# Reading a Nanobody Interface on the Rod Protein FlgC

The target is FlgC, a flagellar basal body rod protein, here from Hyphomicrobiales; the sequence shown may be a single domain of it. FlgC helps build the rod through which the bacterial flagellar motor turns its filament.

Target sequence: MSLFSAMSIARSGLDASTRRLEAAASNIANQRTTGPVPGADGATTAYRALAVRETDLPGGGVRTEIVPRSPGWTVEPGPGDPNADERGLVAAPNVDIVTETSDLLMARIGYAAAAKVMKVADDMQKTATDMFV

The binder is a nanobody, a single antibody domain that reads its target mainly through three loops, CDR1, CDR2 and CDR3.

Starting binder sequence: EVQLVESGGGLVQPGGSLRLSCAASGFTISNYYMAWFRQAPGKEREFVAESTPRGTAKYGASVVGRFTMSRDDSKNTVYLQMNSLRAEDTAVYYCAAIRASSYVDDFVYWGQGTLVTVSS

The predicted pose of the binder on its target:
Amino acid sequence: MSLFSAMSIARSGLDASTRRLEAAASNIANQRTTGPVPGADGATTAYRALAVRETDLPGGGVRTEIVPRSPGWTVEPGPGDPNADERGLVAAPNVDIVTETSDLLMARIGYAAAAKVMKVADDMQKTATDMFV
Amino acid sequence: EVQLVESGGGLVQPGGSLRLSCAASGFTISNYYMAWFRQAPGKEREFVAESTPRGTAKYGASVVGRFTMSRDDSKNTVYLQMNSLRAEDTAVYYCAAIRASSYVDDFVYWGQGTLVTVSS
Repeated sequence: MSLFSAMSIARSGLDASTRRLEAAASNIANQRTTGPVPGADGATTAYRALAVRETDLPGGGVRTEIVPRSPGWTVEPGPGDPNADERGLVAAPNVDIVTETSDLLMARIGYAAAAKVMKVADDMQKTATDMFV
Repeated sequence: EVQLVESGGGLVQPGGSLRLSCAASGFTISNYYMAWFRQAPGKEREFVAESTPRGTAKYGASVVGRFTMSRDDSKNTVYLQMNSLRAEDTAVYYCAAIRASSYVDDFVYWGQGTLVTVSS
């Protein structure tokens, strides 16, 4: 594995961690952004929870996409919610706050790790350059 | 080898009930969202229900109030209790699993399905 490959892998990890932070933060901020339960006669304005798709790249590293979770919303009780139907039900984002909080923490750890790899690789490259001076 | 094996499908009259089971092997369901999907002939696959690893169940609009999902981690099995069945519930029902992580958007493991037919 070359030094350039290690830096490229680390950069992809920084990007992946950033996208995970974005998705988890958006899901947490919108966890109560409900909409009416959709029927044949309407769409819902409920926030659709986000997920992150990671695909391993040949030679290491990852490609990262933010995609809608499947499903992005589910039906749940919403007592007092203006969007509630006659049964008291709403379309609510498919957000599990425990999972989102854990993912936020893991993404921060992943970012810090990738940043350290970038720093080490930069330091090694500087040392090699100094040997030629 | 990972397997999800559904059982409990069959023929039932409208207004009747069925209980589906999905037994998992090759992995433990404790770290997975478990879900039920269904596909009627000529239609796209439809979300029915999902259970978080902690056992919180969530439902699609077409089944809420009629279906109840549960899990038994000690038996590595999930269940779908289907009440007040309608002709529109006729489909092949699939059990699925996805690791409890926002890193993956697609269900990883799928069963072969069990047929539920609701007719007079």

Residues in both chains are numbered sequentially as shown, not by an antibody scheme. Every structure and every outcome below is computed, not measured: a structure prediction model rates each mutant's interface, and that rating is compared with the one for the current lead.

## The site and the starting contacts

The target's site is mixed in character. Its strands offer nonpolar side chains such as Val52, Val67, Val75 and Leu89, along with the charged pair Arg53 and Glu54. Its helices contribute Arg20, Val98, Thr99 and Asp103, and its loops add Arg69, Ser70, Pro71, Asn94, Val95 and Asp96.

In the starting model, the binder's CDR1 residue Tyr33 hydrogen-bonds to the target's Asp96 and Thr99. From CDR2, the binder's Glu50 and Lys58 both reach the target's Asn94, Arg54 lies against Val98, and Tyr59 pairs backbone to backbone with Val75. From CDR3, the binder's Ser102 and Val104 pair with the target's Val52, Tyr103 covers Arg20, and Asp105 forms a salt bridge with Arg53. The framework residues Phe47 and Val64 add nonpolar contacts nearby.

## CDR2 and the tip of CDR3

The first mutant is T52H, in CDR2. Its affinity flag, as predicted, reads down, so the starting design stays the current lead. The binder's Thr52 has only a marginal contact with the target's Asp96, and His52 replaces it with a hydrogen bond. Around it, however, the binder's Arg54 leaves the target's Val98, and Lys58 gives up its hydrogen bonds to Asn94 and to the backbone of Val95, turning to a salt bridge with Glu76. The new bond probably does not repay what the neighbors lose.

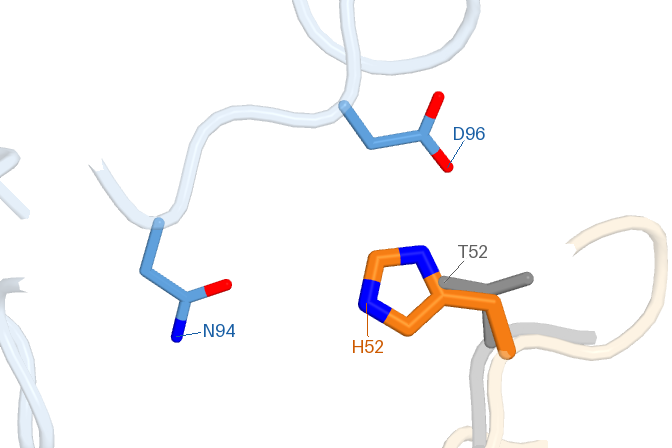
T52H, with the old side chain in gray, the new one in orange and the target's Asn94 and Asp96 in blue. The close-ups each come from a single predicted structure, whose polar contacts are dashed; the text follows the consensus of the predictions, so the two can differ.

Next comes Y103I, in CDR3. The mutation seems, by prediction, not to matter for binding, and the current lead is kept. The binder's Tyr103 lies against the target's Arg20; Ile103 does the same and also touches Glu54. Because a smaller side chain without a ring holds this contact, an aromatic residue is probably not essential here.

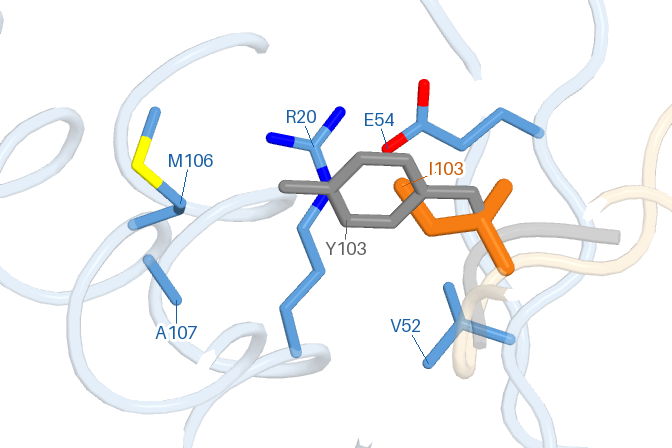
Y103I beside the target's Arg20, Val52 and Glu54.

The double mutant R54K/Y103N changes CDR2 and CDR3 together. With these two mutations the binder is expected to hold the target less strongly, and the current lead stands. In the lead, the binder's Arg54 rests on the target's Val98 and Tyr103 on Arg20. The model places neither Lys54 nor Asn103 with confidence, so the contacts do not explain the loss, nor can it be assigned to one mutation.

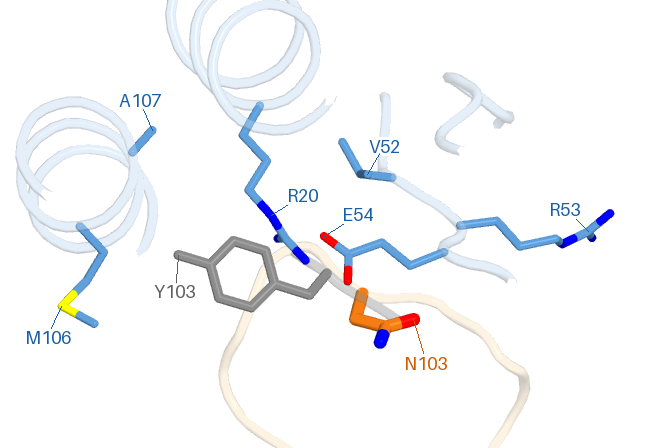
Y103N, from the double mutant R54K/Y103N, near the target's Arg20, Val52, Arg53 and Glu54.

## The CDR2 strand and the arm of CDR3

The mutant Y59W/D105P again pairs a CDR2 mutation with one in CDR3. For this variant, binding to the target probably improves, according to the model, and it becomes the current lead. The binder's Trp59 keeps the backbone pairing with the target's Val75 that Tyr59 had. Pro105 gives up the salt bridge between Asp105 and the target's Arg53, but it still touches Arg53 and Val67, adds Ala51, and pairs through its backbone with Ser70. Elsewhere the binder's Ala61 meets the target's Pro38 and Trp73, while Glu50 loses its bond to Asn94. The new backbone pairing may offset the lost charge pair, but the two mutations came together and the gain cannot be divided between them.

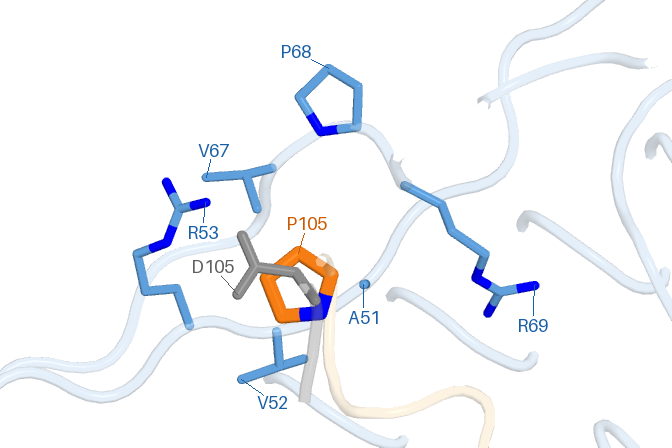
D105P, from the double mutant Y59W/D105P, with the target's Ala51, Arg53, Val67 and Arg69.

S102R follows, in CDR3. The predicted affinity flag reads up, and the mutant is carried forward as the current lead. The binder's Ser102 hydrogen-bonds to the target's Glu100 and Asp103. Arg102 instead lies along the target's Arg69, with backbone hydrogen bonds to Arg69 and Asp103, and the binder's Ser101 now bonds to Asp103 as well. Two positive charges sit close together, which is normally unfavorable, and the binder's Arg54 loses a salt bridge with Asp96. The larger side chain's added contact probably outweighs these costs.

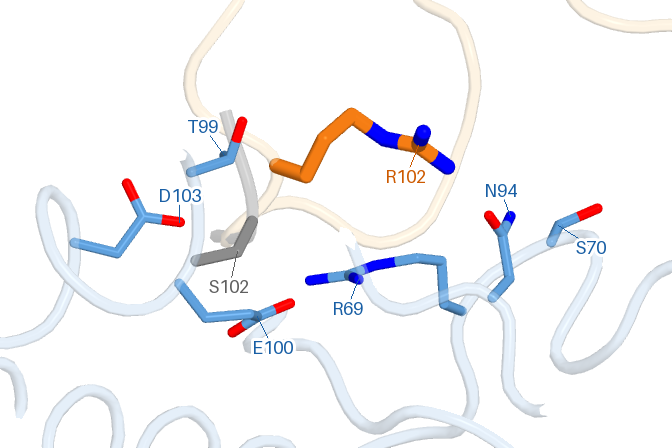
S102R among the target's Arg69, Ser70, Thr99, Glu100 and Asp103.

## CDR1 beside CDR2

The mutant Y33H/T52R changes one residue in CDR1 and one in CDR2. Together the mutations seem to hurt binding badly, as the model sees it, and the current lead is retained. The binder's Tyr33 has hydrogen bonds to the target's Asp96 and Thr99; His33 keeps no lasting contact. Arg52 does gain a hydrogen bond to Asn94, but the binder's Lys58 loses its own bond to that residue, Arg54 leaves Val98 and Val64 leaves Leu89. Histidine's smaller side chain may simply cover less of the target, though the pair leaves each mutation's share unknown.

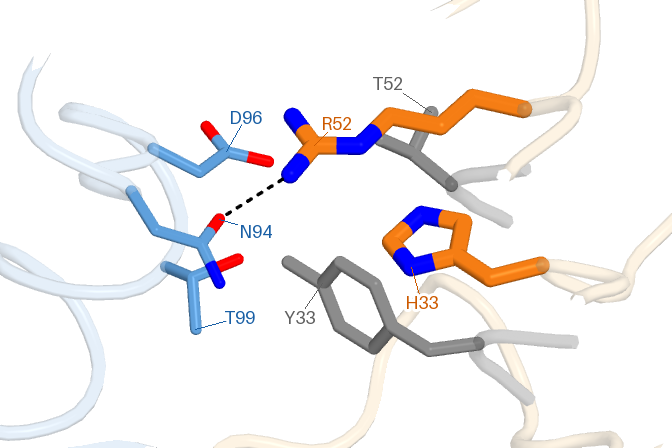
Y33H/T52R near the target's Asn94, Asp96 and Thr99.

## CDR3 along the target's strands

R102G strips the side chain from CDR3 position 102. If the current lead is changed this way, it is predicted to bind the target less strongly, so Arg102 stays. The binder's Gly102 keeps the backbone hydrogen bond to the target's Asp103 but loses both the backbone bond and the side-chain contact with Arg69. The binder's Ser101 also drops its bond to Asp103. Glycine removes the awkward like charge too, yet the result is worse, which suggests that the arginine's bulk is worth more than its repulsion costs.

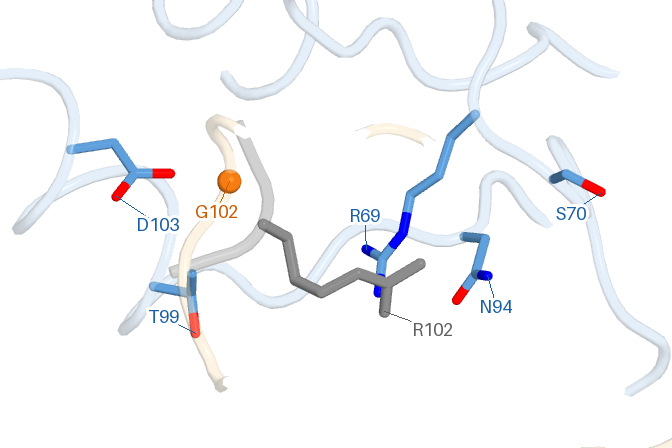
R102G with the target's Arg69, Ser70, Thr99 and Asp103.

P105I replaces the CDR3 proline with a larger nonpolar residue. For this variant, predicted binding deteriorates sharply, and Pro105 is kept. The binder's Ile105 still touches the target's Ala51 and Arg53 and adds Val52, but it loses Val67 and the backbone pairing with Ser70. The binder's Arg54, Ser101 and Arg102 each lose a contact as well. Isoleucine is plainly hydrophobic, so greasiness alone is probably not what this position needs.

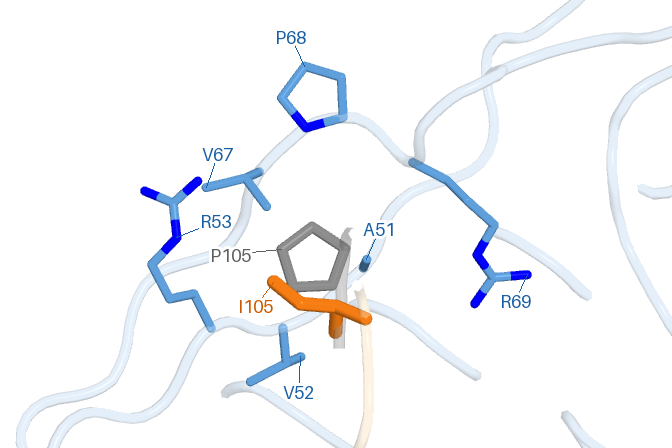
P105I against the target's Ala51, Val52, Arg53 and Val67.

S101Q/Y103G alters two CDR3 positions. The affinity flag for this mutant is predicted to be flat, and the current lead is unchanged. The binder's Ser101 hydrogen-bonds to the target's Asp103, whereas Gln101 makes only a faint contact with Thr99. Gly103 cannot cover Arg20 as Tyr103 does, but it keeps the backbone pairing with Val52. That pairing needs no side chain, which may be why so much can be trimmed here at little cost.

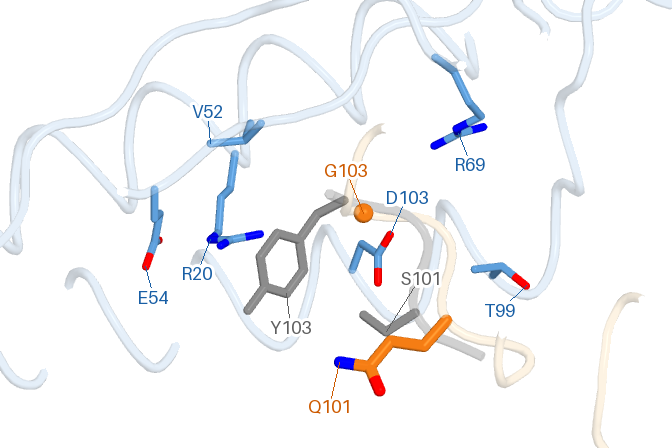
S101Q/Y103G near the target's Arg20, Val52, Thr99 and Asp103.

## Lys58 and its CDR3 neighbors

K58Q, in CDR2, exchanges a long, positively charged side chain for a shorter, neutral one. The mutation seems to hurt binding severely, on the model's estimate, and Lys58 remains. In the lead, this lysine lies against the target's Thr74 and hydrogen-bonds to Asn94. The model cannot settle where Gln58 goes. Glutamine is still polar, so polarity alone is probably not enough; length, charge or both may matter.

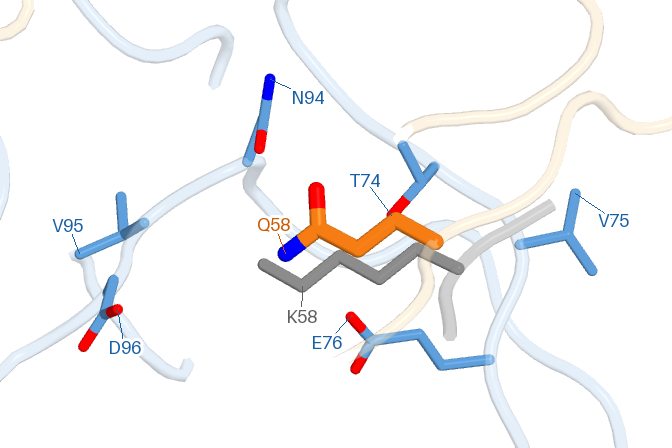
K58Q with the target's Thr74, Glu76, Asn94 and Asp96.

P105F tests a large aromatic ring at CDR3 position 105. With this mutation the binder is predicted to grip the target far less strongly, and the lead keeps its proline. The binder's Phe105 abandons the target's Ala51, Arg53 and Val67 for Arg20, Val52 and Glu54, and the backbone pairing with Ser70 disappears. The binder's Tyr33 gains a contact with Asp96, but Arg54, Ser101 and Arg102 all lose contacts. The ring is probably too bulky for the space proline occupies.

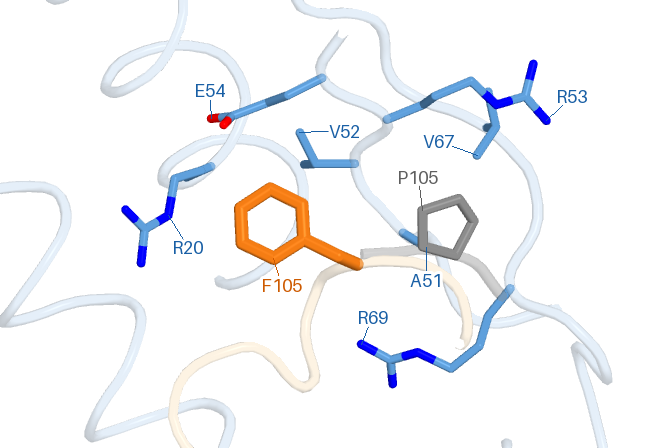
P105F among the target's Arg20, Ala51, Val52, Arg53 and Glu54.

K58E/Y103W joins a charge reversal in CDR2 to a larger ring in CDR3. For this double mutant, modelled binding deteriorates heavily, and the current lead holds. The contacts at stake are those of the binder's Lys58 with the target's Thr74 and Asn94, and of Tyr103 with Arg20 and, through its backbone, Val52. Neither new side chain has a trustworthy position in the model. Losing the lysine's positive charge may contribute, as K58Q alone also fares very poorly, but the tryptophan's part remains unknown.

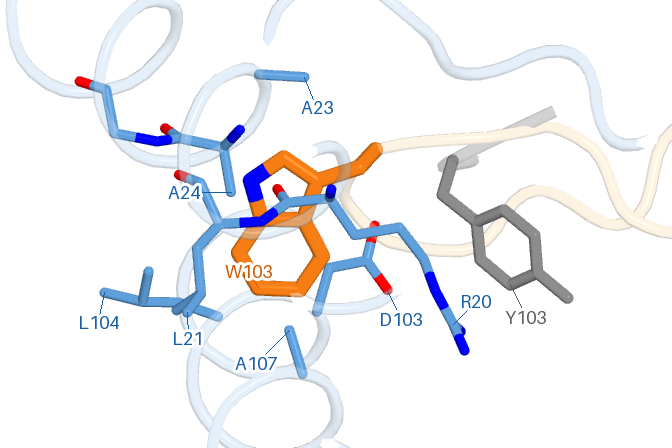
Y103W, from the double mutant K58E/Y103W, laid onto the earlier design's pose near the target's Arg20, Asp103 and Ala107.

S101Y/P105N changes CDR3 at two places. The predicted affinity flag is strongly down, and neither mutation is carried forward. The binder's Tyr101 trades the hydrogen bond to the target's Asp103 for contact with the target's Ser102. Asn105 still touches Ala51 and Val67 but loses Arg53 and the backbone pairing with Ser70. The binder's Arg102 also comes away from Arg69, and Lys58 from Asn94. The missing Ser70 pairing is a plausible contributor, though the two mutations cannot be separated.

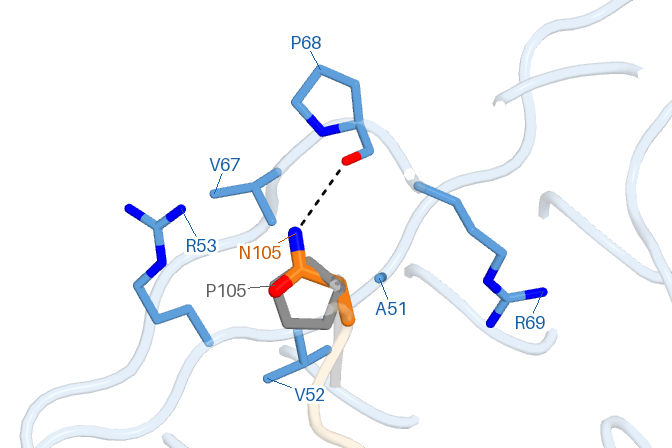
P105N, from the double mutant S101Y/P105N, with the target's Ala51, Arg53, Val67 and Arg69.

## Glu50, Tyr33 and position 105

E50Y puts a bulky aromatic residue in CDR2. The mutation seems to hurt binding greatly, by the model's reckoning, and Glu50 stays. This glutamate has only slight contact with the target's Pro71 and Asn94 in the current lead, and Tyr50 has no reliable position. The contacts therefore do not account for so large a drop; tyrosine's size may be a problem, but that is a guess.

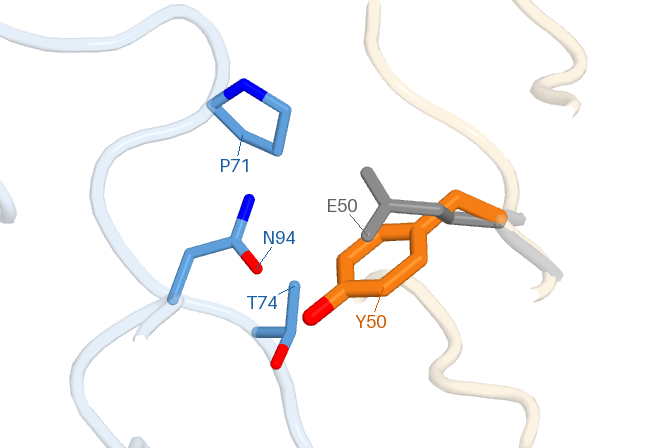
E50Y, laid onto the earlier design's pose, near the target's Pro71, Thr74 and Asn94.

Y33W enlarges the aromatic side chain in CDR1. With this mutation the binder is predicted to bind the target more strongly, and it becomes the current lead. The binder's Tyr33 had hydrogen bonds to the target's Asp96 and Thr99; Trp33 gives these up and lies against the same two residues instead. The binder's Arg54 also regains a salt bridge with Asp96. Tryptophan's broader surface probably more than makes up for the lost hydrogen bonds.

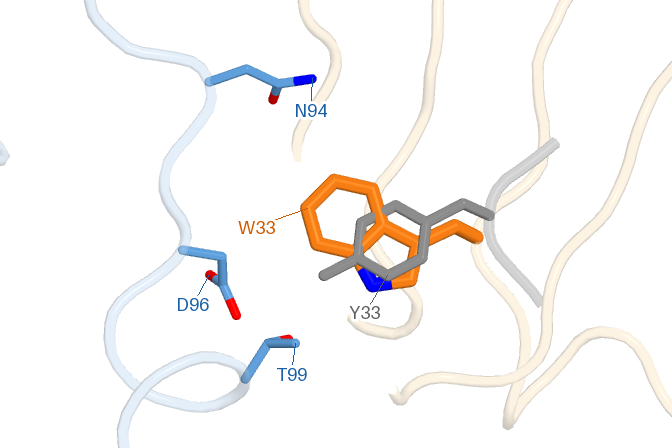
Y33W beside the target's Asn94, Asp96 and Thr99.

P105T places a small polar residue at CDR3 position 105. For this variant, binding to the target probably deteriorates, the model suggests, and the current lead keeps Pro105. The binder's Thr105 holds no lasting contact with the target, so Ala51, Arg53, Val67 and the pairing with Ser70 are all lost. The binder's Ser101 also loses its bond to Asp103, and Arg102 its backbone bond to Arg69. Once more, a substitute without the Ser70 pairing fares worse.

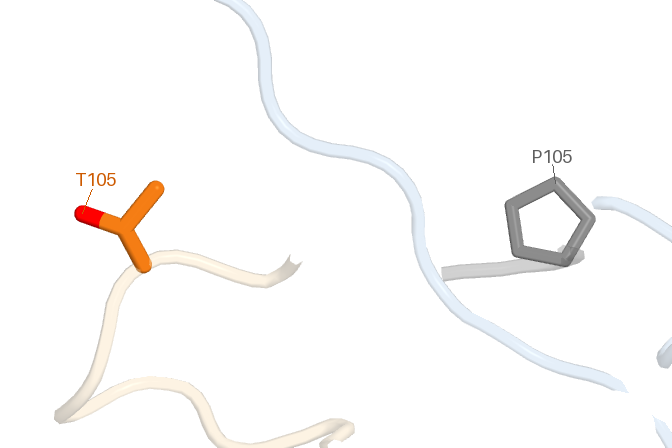
P105T, with the old binder laid onto the new pose; no target residue is close enough to be drawn.

## The assembled interface

The overall best design is the current lead after Y33W. It carries Y33W, Y59W, S102R and D105P, and is predicted to bind far better than the starting design, with moderate confidence in its modelled interface.

Final binder sequence: EVQLVESGGGLVQPGGSLRLSCAASGFTISNYWMAWFRQAPGKEREFVAESTPRGTAKWGASVVGRFTMSRDDSKNTVYLQMNSLRAEDTAVYYCAAIRASRYVPDFVYWGQGTLVTVSS

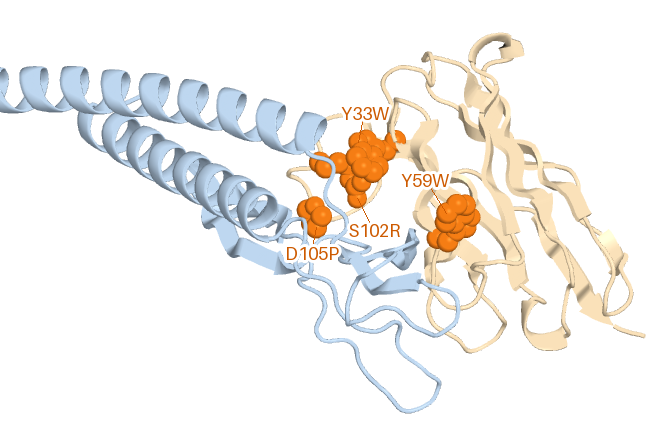
The whole final complex, with the target in pale blue, the binder in pale orange and the side chains that differ from the start as orange spheres.

## What this target wants from a binder

The predictions favor a broad aromatic side chain at binder position 33, where tryptophan can lie against the target's Asp96 and Thr99. Histidine there loses contact, though it was tried only alongside T52R. In CDR2, they favor keeping Lys58, which reaches the target's Thr74 and Asn94: neutral glutamine alone is costly, and glutamate fares no better in a pair. Glu50 is also best left alone, although its visible contacts do not say why. Thr52 is better not exchanged for histidine, even for an extra hydrogen bond. Arg54 touches Val98 and Asp96, but its own worth was never isolated.

In CDR3, position 102 favors the long arginine over serine or glycine, despite the nearby positive charge of the target's Arg69. Position 105 favors proline, whose contacts with Ala51, Arg53 and Val67 come with backbone pairing to Ser70. Isoleucine, phenylalanine and threonine each lose that pairing and fare worse, as does asparagine in a pair. Proline's own gain over aspartate, however, arrived together with Y59W, so neither mutation can claim it.

Position 103 is more forgiving: isoleucine is tolerated, as is glycine when paired with S101Q. The poor results with asparagine and tryptophan came in combinations and do not show what those residues do alone.

The broader lesson is to judge a mutation by the whole interface. A new hydrogen bond, or a more hydrophobic side chain, is predicted to help only if the neighboring contacts survive it.